The target is a DUF732 domain-containing protein.

Target sequence: MRIRWGLYTVFAAMTVGCGGAPVQEAPTTSAAQKPAILPQTSVDMSGWRAEILAASPDASPDMARMYELTVKNCDKTVNEFESMIAADTDGTMTIVRRGMRYVCPTRLERVNQAQSNNNQGGRDVDRACDTAPANRTQREQDLAAAAGC

Starting minibinder: KKPFANLLKNPKIRDIYKRTGGKVFKEYFEKMKKAKSLEDKIEISGELIDVVKKGEKIIEEEEK

Computed backbone of the complex, before any changes:
């Protein structure tokens, strides 16, 4: 069973033109009609490259490879981004987010959620560890045990 | 007090790091340190998912 009309095959539903050329109809766009991962021909590759070079002037990015790697990240889960964020020591997630903003901007909410989850987990663990054992709730006792404090 | 501050923000990663002595992450960090291009860094960052699975497996076997 392959139901893919909601992902890639809705181009016909977006065209209202009668004539040989597709109508470019920007004012009637709907988020539900736009694919979450943009095809490479729809991505602003020159703008993306310019932003990369503004942040990293010595970079020499292969934009086709950047696109393919970003597509893989566009399909990652919140939990997978939590792990990638937690292990990021040199700012690679900034590069990942930048690419996703061009290729799959609606999927950035997964990365934002993952960051929020990590921030909350860190605060919850710190709070639990800073709470005297006699005063801990059950959840705080569980977190403190998991953290080894 | 909090070595590798980003790792400490995620309790699962923190637990894996402490219980494996950081060994499962060392190859990942060495690859990332040697990465010359943004593309390589992005690719290596995705490989972390497999590193985490390896760490979870090690801990599961220790609990047997």
């Amino acid at each position: 069973m392959r139901i893919r009309w909601g992902l890639y095959t809705v181009f016909a539903a977006m065209t209202v033109g009668c004539g040989g050329a597709p109508v470019q109809e920007a004012p009637t766009t709907s988020a539900a009609q736009k694919p979450a991962i943009l095809p490479q021909t729809s991505v602003d590759m020159s703008g993306w490259r310019a932003e990369i070079l503004a942040a990293s002037p010595d970079a020499s990015p292969d934009m086709a490879r950047m696109y393919e790697l970003t597509v893989k990240n566009c399909d990652k889960t919140v939990n997978e981004f939590e792990s990638m964020i937690a292990a990021d020591t040199d700012g690679t997630m900034t590069i990942v987010r930048r690419g996703m903003r061009y290729v799959c901007p609606t999927r950035l909410e997964r990365v934002n959620q993952a960051q929020s989850n990590n921030n909350q987990g860190g605060r919850d663990v710190d709070r639990a560890c800073d709470t005297a054992p006699a005063n801990r709730t059950q959840r705080e006792q569980d977190l403190a045990a998991a953290a080894g404090c | 007090k909090k070595p590798f501050a980003n790792l400490l923000k995620n309790p699962k990663i923190r637990d894996i790091y402490k219980r494996t002595g950081g060994k499962v992450f060392k190859e990942y960090f060495e690859k990332m340190k040697k990465a010359k291009s943004l593309e390589d860094k992005i690719e290596i960052s995705g490989e972390l998912i497999d590193v985490v699975k390896k760490g979870e497996k090690i801990i599961e076997e220790e609990e047997k």

Every structure and binding effect here is a computer prediction, not a measurement.

Problem. The first template, our best design so far, is the starting binder. Its loop residue K12 hydrogen-bonds to target N79. E39, in helix 4, lies against target P61, R65, M66 and L69 and hydrogen-bonds to the D62 backbone. After the replacements K12Q + E39Y, how well does it bind?

Solution. Probably far less well. No reliable pose emerges. Tyrosine may be too bulky for the glutamate's site, though K12Q could share the blame.

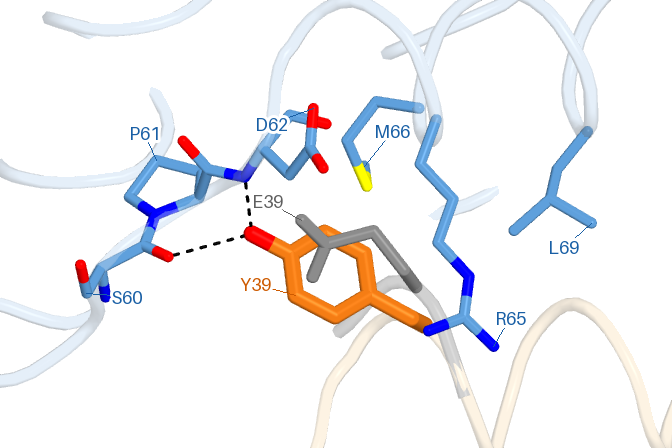
E39Y near target P61, D62, R65 and M66, with the old side chain gray, the new one orange and target residues blue. Only one of the repeated predictions is pictured each time, with dashes for its possible hydrogen bonds; the text follows the consensus of the predictions, so the two can differ.

Problem. N6, in helix 1, hydrogen-bonds to the backbone of target D88. Loop residue N10 rests on target A86 and hydrogen-bonds to N118. Does N6T + N10H improve on the template?

Solution. No, predicted binding is on a par. T6 only grazes A86, H10 hydrogen-bonds to target E82, and binder K12 loses its bond. These peripheral polar contacts seem negotiable.

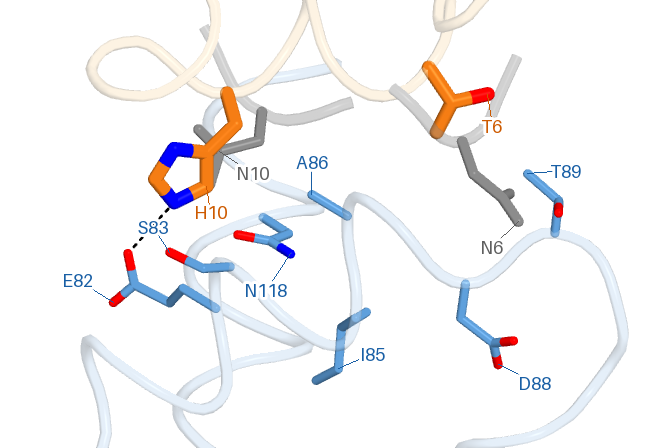
N6T + N10H near target E82, A86, D88 and N118.

Problem. E39 lies against the target's P61–L69 stretch, while S45, also in helix 4, brushes target M84, T92 and V96. Would we regret ordering E39V + S45N?

Solution. Probably, as modelled binding worsens. N45 settles against M84 and T92, but V39 keeps only R65 and M66, and binder D40 loses its salt bridge to R65. Valine's shorter reach and missing charge are plausible causes.

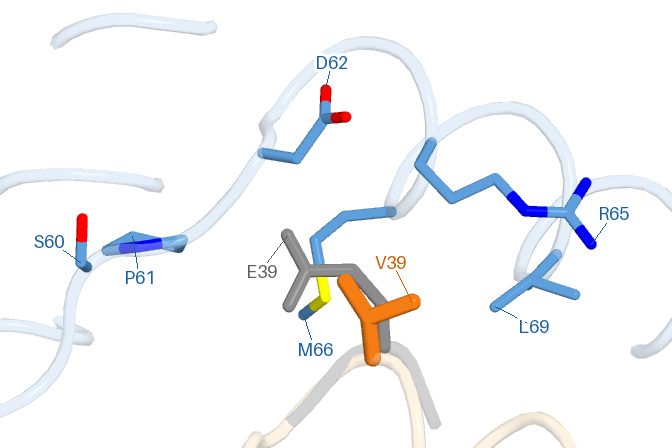
E39V near target D62, R65, M66 and L69.

Problem. N6 bonds to the target's D88 backbone, and I49, in helix 4, leans on target E80 and M84. Does N6R + I49V affect binding?

Solution. It doesn't appear to. R6 bonds to the backbones of target I85 and D88, and V49 keeps both neighbors and adds K76. Each replacement seems to cover the old job.

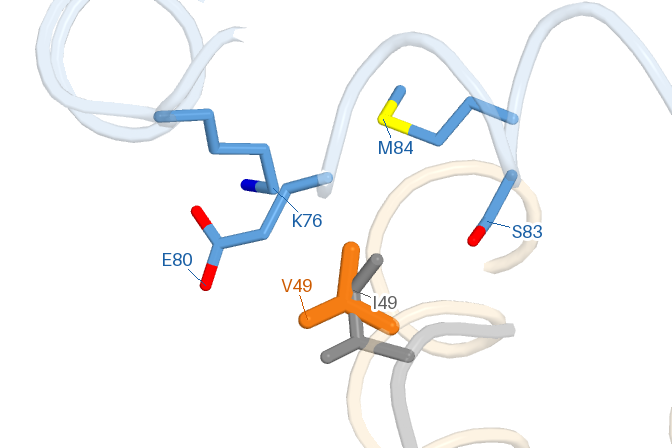
I49V near target K76, E80 and M84.

Problem. E43, in helix 4, forms a salt bridge with target R65 and touches L69. S45 skims the target near M84. Should we prioritize E43Q + S45G?

Solution. There is no particular reason to, since computed binding is about unchanged. Q43 keeps L69 and G45 makes little contact. The E43 bridge disappears, as does one from binder K41 to target D90, so neither looks essential.

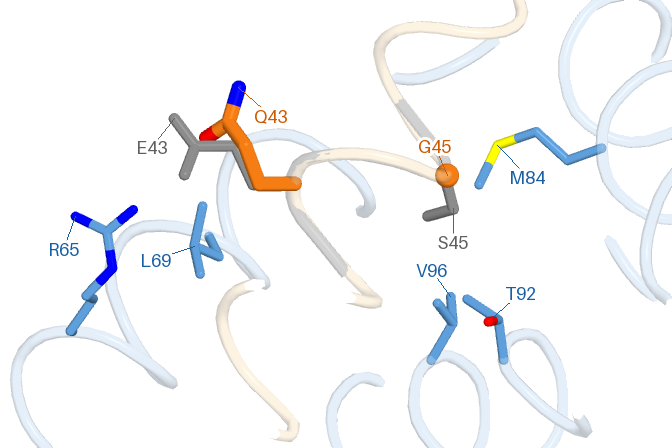
E43Q + S45G near target R65, L69, M84 and T92.

Problem. In helix 3, Y28 rests on target A87 and F29 just reaches it. How does the binder fare after Y28L + F29L?

Solution. Probably less well. L28 scarcely meets A87, L29 has no lasting contact, and binder N10 and K12 lose contacts too. Leucines may be too small to cover the patch the rings reach.

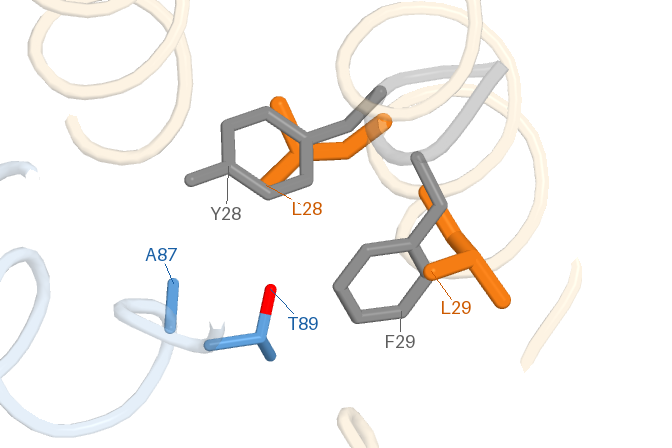
Y28L + F29L near target A87 and T89.

Problem. K18, in helix 2, grazes target A147 and G148, and E39 sits against target R65. Does K18R + E39R bind better than the template?

Solution. No, predicted binding declines sharply, leaving no trustworthy pose. R39 would put a positive charge beside R65. Every pair that removes E39 has now lost, suggesting that glutamate's shape and charge matter, although it is never replaced alone.

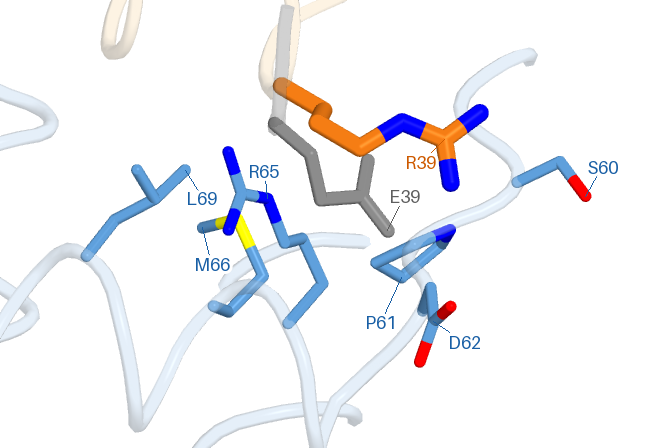
E39R near target P61, D62, R65 and M66.

Problem. K12 hydrogen-bonds to target N79, and D40, in helix 4, pairs with target R65. Is K12I + D40S an order we would regret?

Solution. Probably, because expected binding falls. Neither new residue holds on to the target. The K12 bond vanishes harmlessly in other steps, so the cost may come from the lost bridge or from exposing a greasy isoleucine.

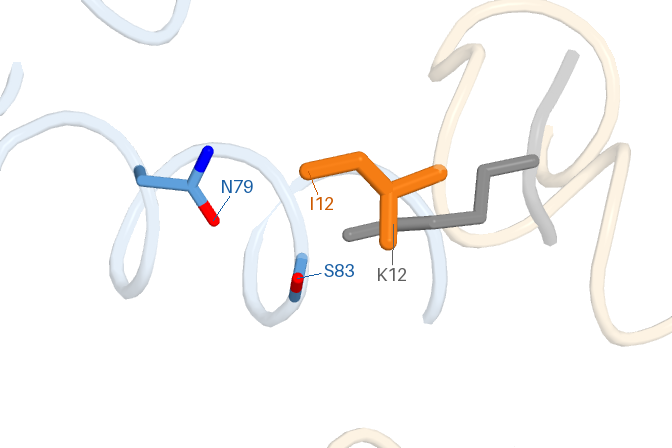
K12I near target N79 and S83.

Problem. K18 lightly touches target A147 and G148, while I49 contacts target E80 and M84. Does K18I + I49E make a difference?

Solution. It seems to: predicted binding improves, and this becomes the template. I18 grazes target A146 and E49 lies against E80, a like charge, which hardly explains the gain. Perhaps the binder settles differently, since its L8 now meets target A147, K9 meets N118, and N10 bonds to E82.

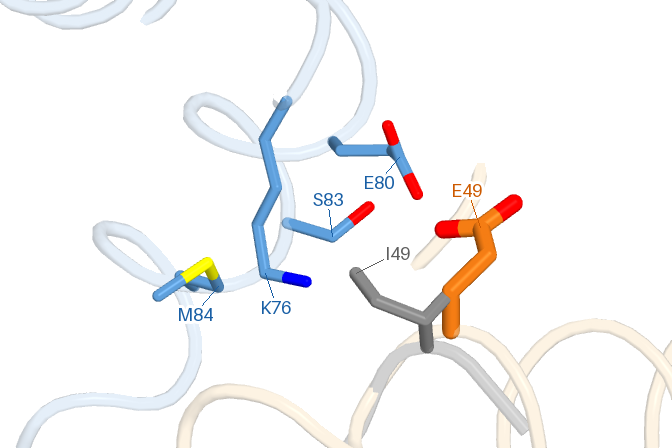
I49E near target K76, E80, S83 and M84.

Problem. K2, in the N-terminal loop, has no regular target partner, and S45 brushes target M84, T92 and M93. Does K2L + S45A deserve priority?

Solution. Not especially, as modelled binding holds level. L2 just reaches target A146 and A147, and A45 grazes M84 and T92. Such glancing contacts probably bury little surface.

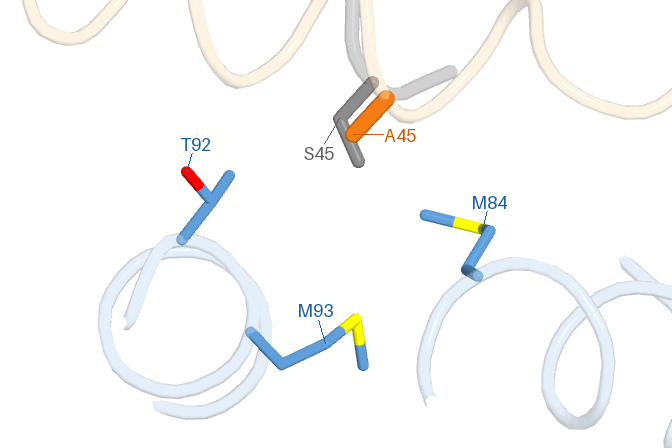
S45A near target M84, T92 and M93.

Problem. Loop residue P11 has no consistent contact in this template, and F29 rests on target T89. After P11Q + F29Y, how well does the binder bind?

Solution. Probably better, so both replacements join the template. Q11 only brushes target D124. Y29 keeps T89, adds A87 and hydrogen-bonds to the A87 backbone. Retaining the ring while adding a hydroxyl is the likelier benefit, though the pair is not separated.

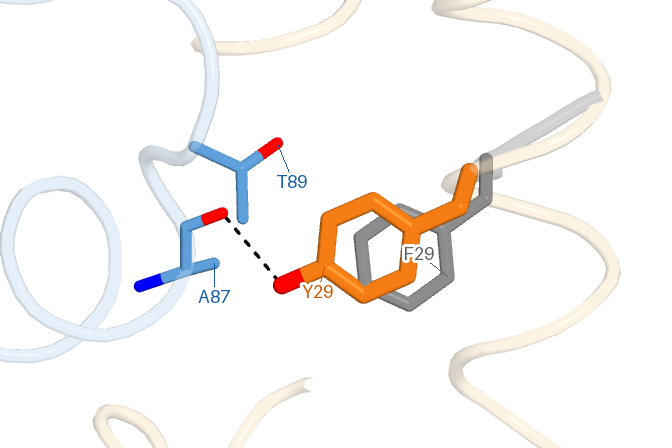
F29Y near target A87 and T89.

Problem. N10 now hydrogen-bonds to target E82 and N118, and L48, in helix 4, contacts target S83, M84 and A87. Is N10S + L48V an advance on the template?

Solution. Yes, computed binding improves, and both are carried forward. S10 only skims E82, A86 and N118, while V48 keeps S83 and M84. Fewer contacts do not explain a gain, but smaller side chains may let the binder seat more comfortably.

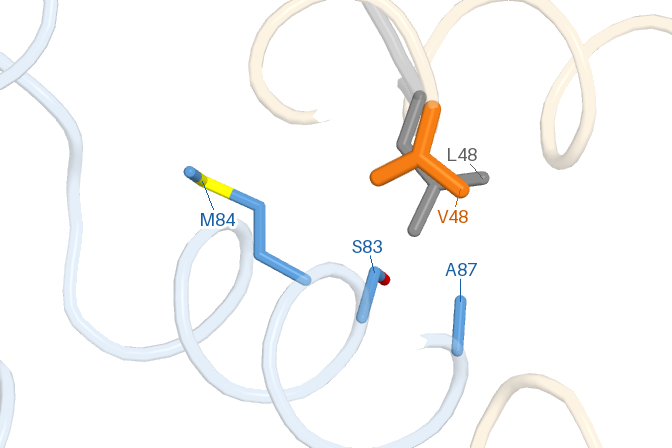
L48V near target S83, M84 and A87.

Problem. K9, in helix 1, lies against target N118 and G122. R14, in helix 2, forms a salt bridge with target D124, bonds to the G121 backbone and touches L143, despite the like charge of nearby R139. Would we regret K9P + R14K?

Solution. Probably, for predicted binding weakens. P9 moves to target E82, K14 loses its hold, and binder D15 loses its bridge to R139. Lysine may not reproduce arginine's branched hydrogen bonding, and proline may distort the helix.

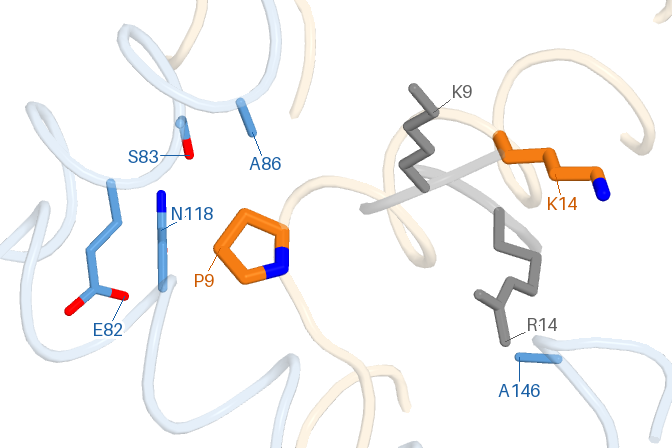
K9P + R14K near target E82, N118 and A146, with the old binder laid onto the new pose.

Problem. N6 now only brushes target A86 and D88, while Y17, in helix 2, rests on target A146. Does N6W + Y17N affect binding?

Solution. Apparently so: modelled binding drops. Neither new residue stays in touch with the target. Binder L7 loses target A87, and L8 loses L143 and A146. The Y17 ring may support this hydrophobic cluster, though the bulky tryptophan could also disturb it.

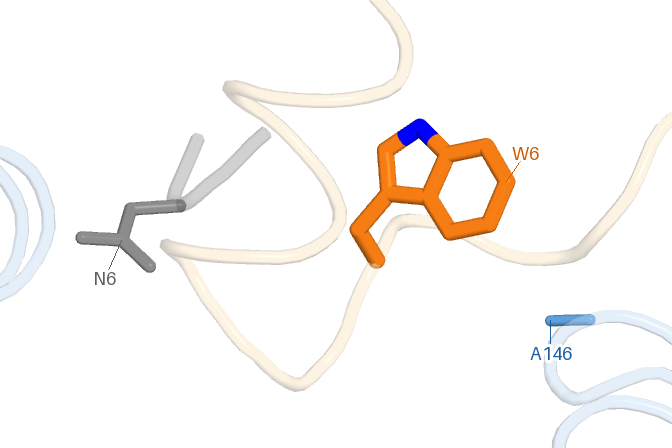
N6W with target A146, the old binder laid onto the new pose.

Problem. D40 pairs with target R65, while E49 touches target E80 and hydrogen-bonds to S83. Should D40K + E49W be a priority?

Solution. Not particularly, since expected binding is about the same. K40 makes no lasting contact, and W49 lies against target N79 and E80. Either the D40 bridge is dispensable or tryptophan's broad surface offsets its loss.

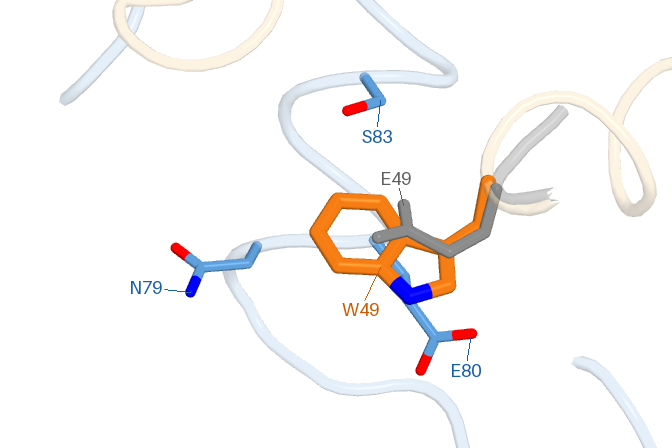
E49W near target N79, E80 and S83.

Problem. L7, in helix 1, sits on target A87, and Y17 on target A146. How well does the binder do after L7Y + Y17A?

Solution. Probably much less well. Y7 contacts A86 and A87, but A17 reaches nothing, and the binder loses its K9 contact with target N118 and D15 bridge to R139. Removing the Y17 ring again looks costly, and a ring at position 7 may add crowding.

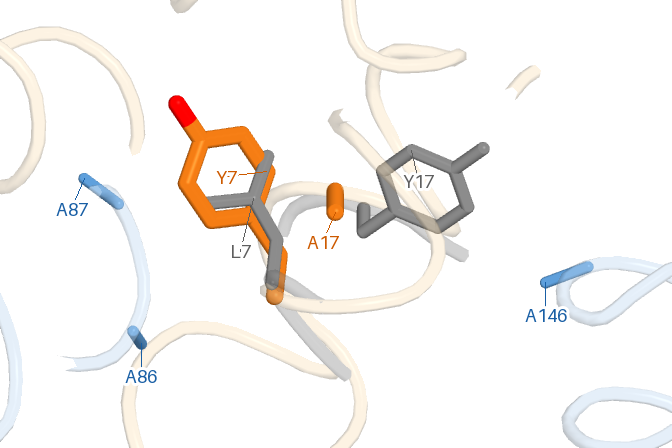
L7Y + Y17A near target A86, A87 and A146.

Problem. L7 contacts target A87, and D40 pairs with target R65. Does L7F + D40Q outdo the template?

Solution. No, predicted binding declines. F7 touches A86 and A87, while Q40 has no stable partner. Binder L8 loses target L143, and Y17 loses A146. Since losing D40 is tolerated once, the likelier cause is the larger ring displacing neighboring residues.

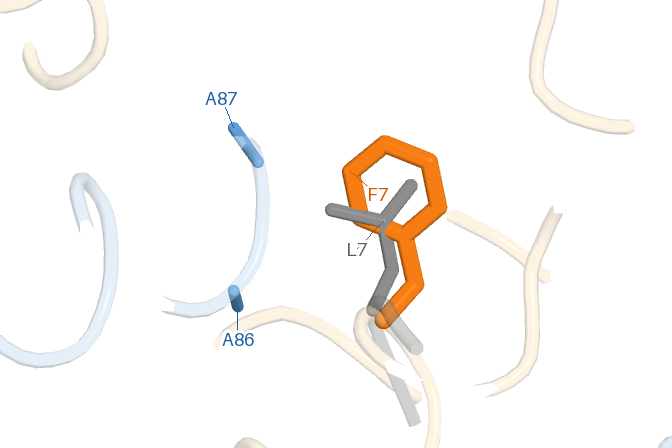
L7F near target A86 and A87.

The best design carries N10S + P11Q + K18I + F29Y + L48V + I49E. Its modelled interface is confident, and it is predicted to bind far better than the start.

Final sequence: KKPFANLLKSQKIRDIYIRTGGKVFKEYYEKMKKAKSLEDKIEISGEVEDVVKKGEKIIEEEEK

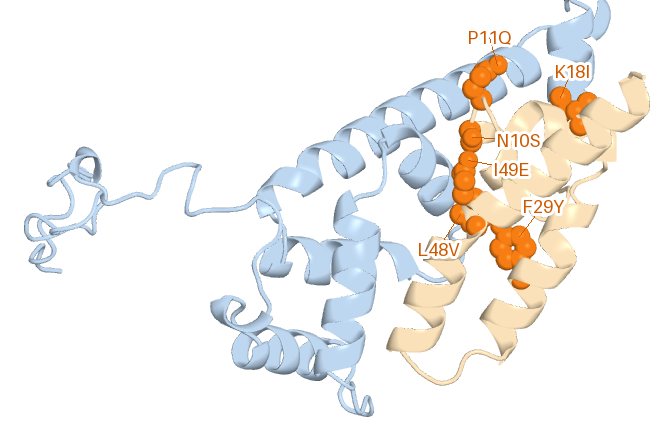
The final complex, target pale blue and binder pale orange, with side chains that differ from the start as orange spheres.

What does this target want? Allowing for the paired replacements, the predictions favor glutamate at binder position 39, against target P61–M66, with further acids near R65. Binder I42, never varied, supplies hydrophobic contact with target M66, L69, I95 and V96. Around target A87, they favor leucine at 7 and tyrosines at 28 and 29, with compact valine at 48 against S83 and M84. Toward the target's C-terminus, they favor L8 and Y17 on the L143–A147 patch, K9 by N118, and R14 and D15 pairing with target D124 and R139.

Binder positions 2, 10, 45 and 49 appear more forgiving. The predictions discourage tyrosine, valine or arginine at 39, aromatic rings at 7, shrinking the rings at 17, 28 and 29, and proline at 9 together with lysine at 14.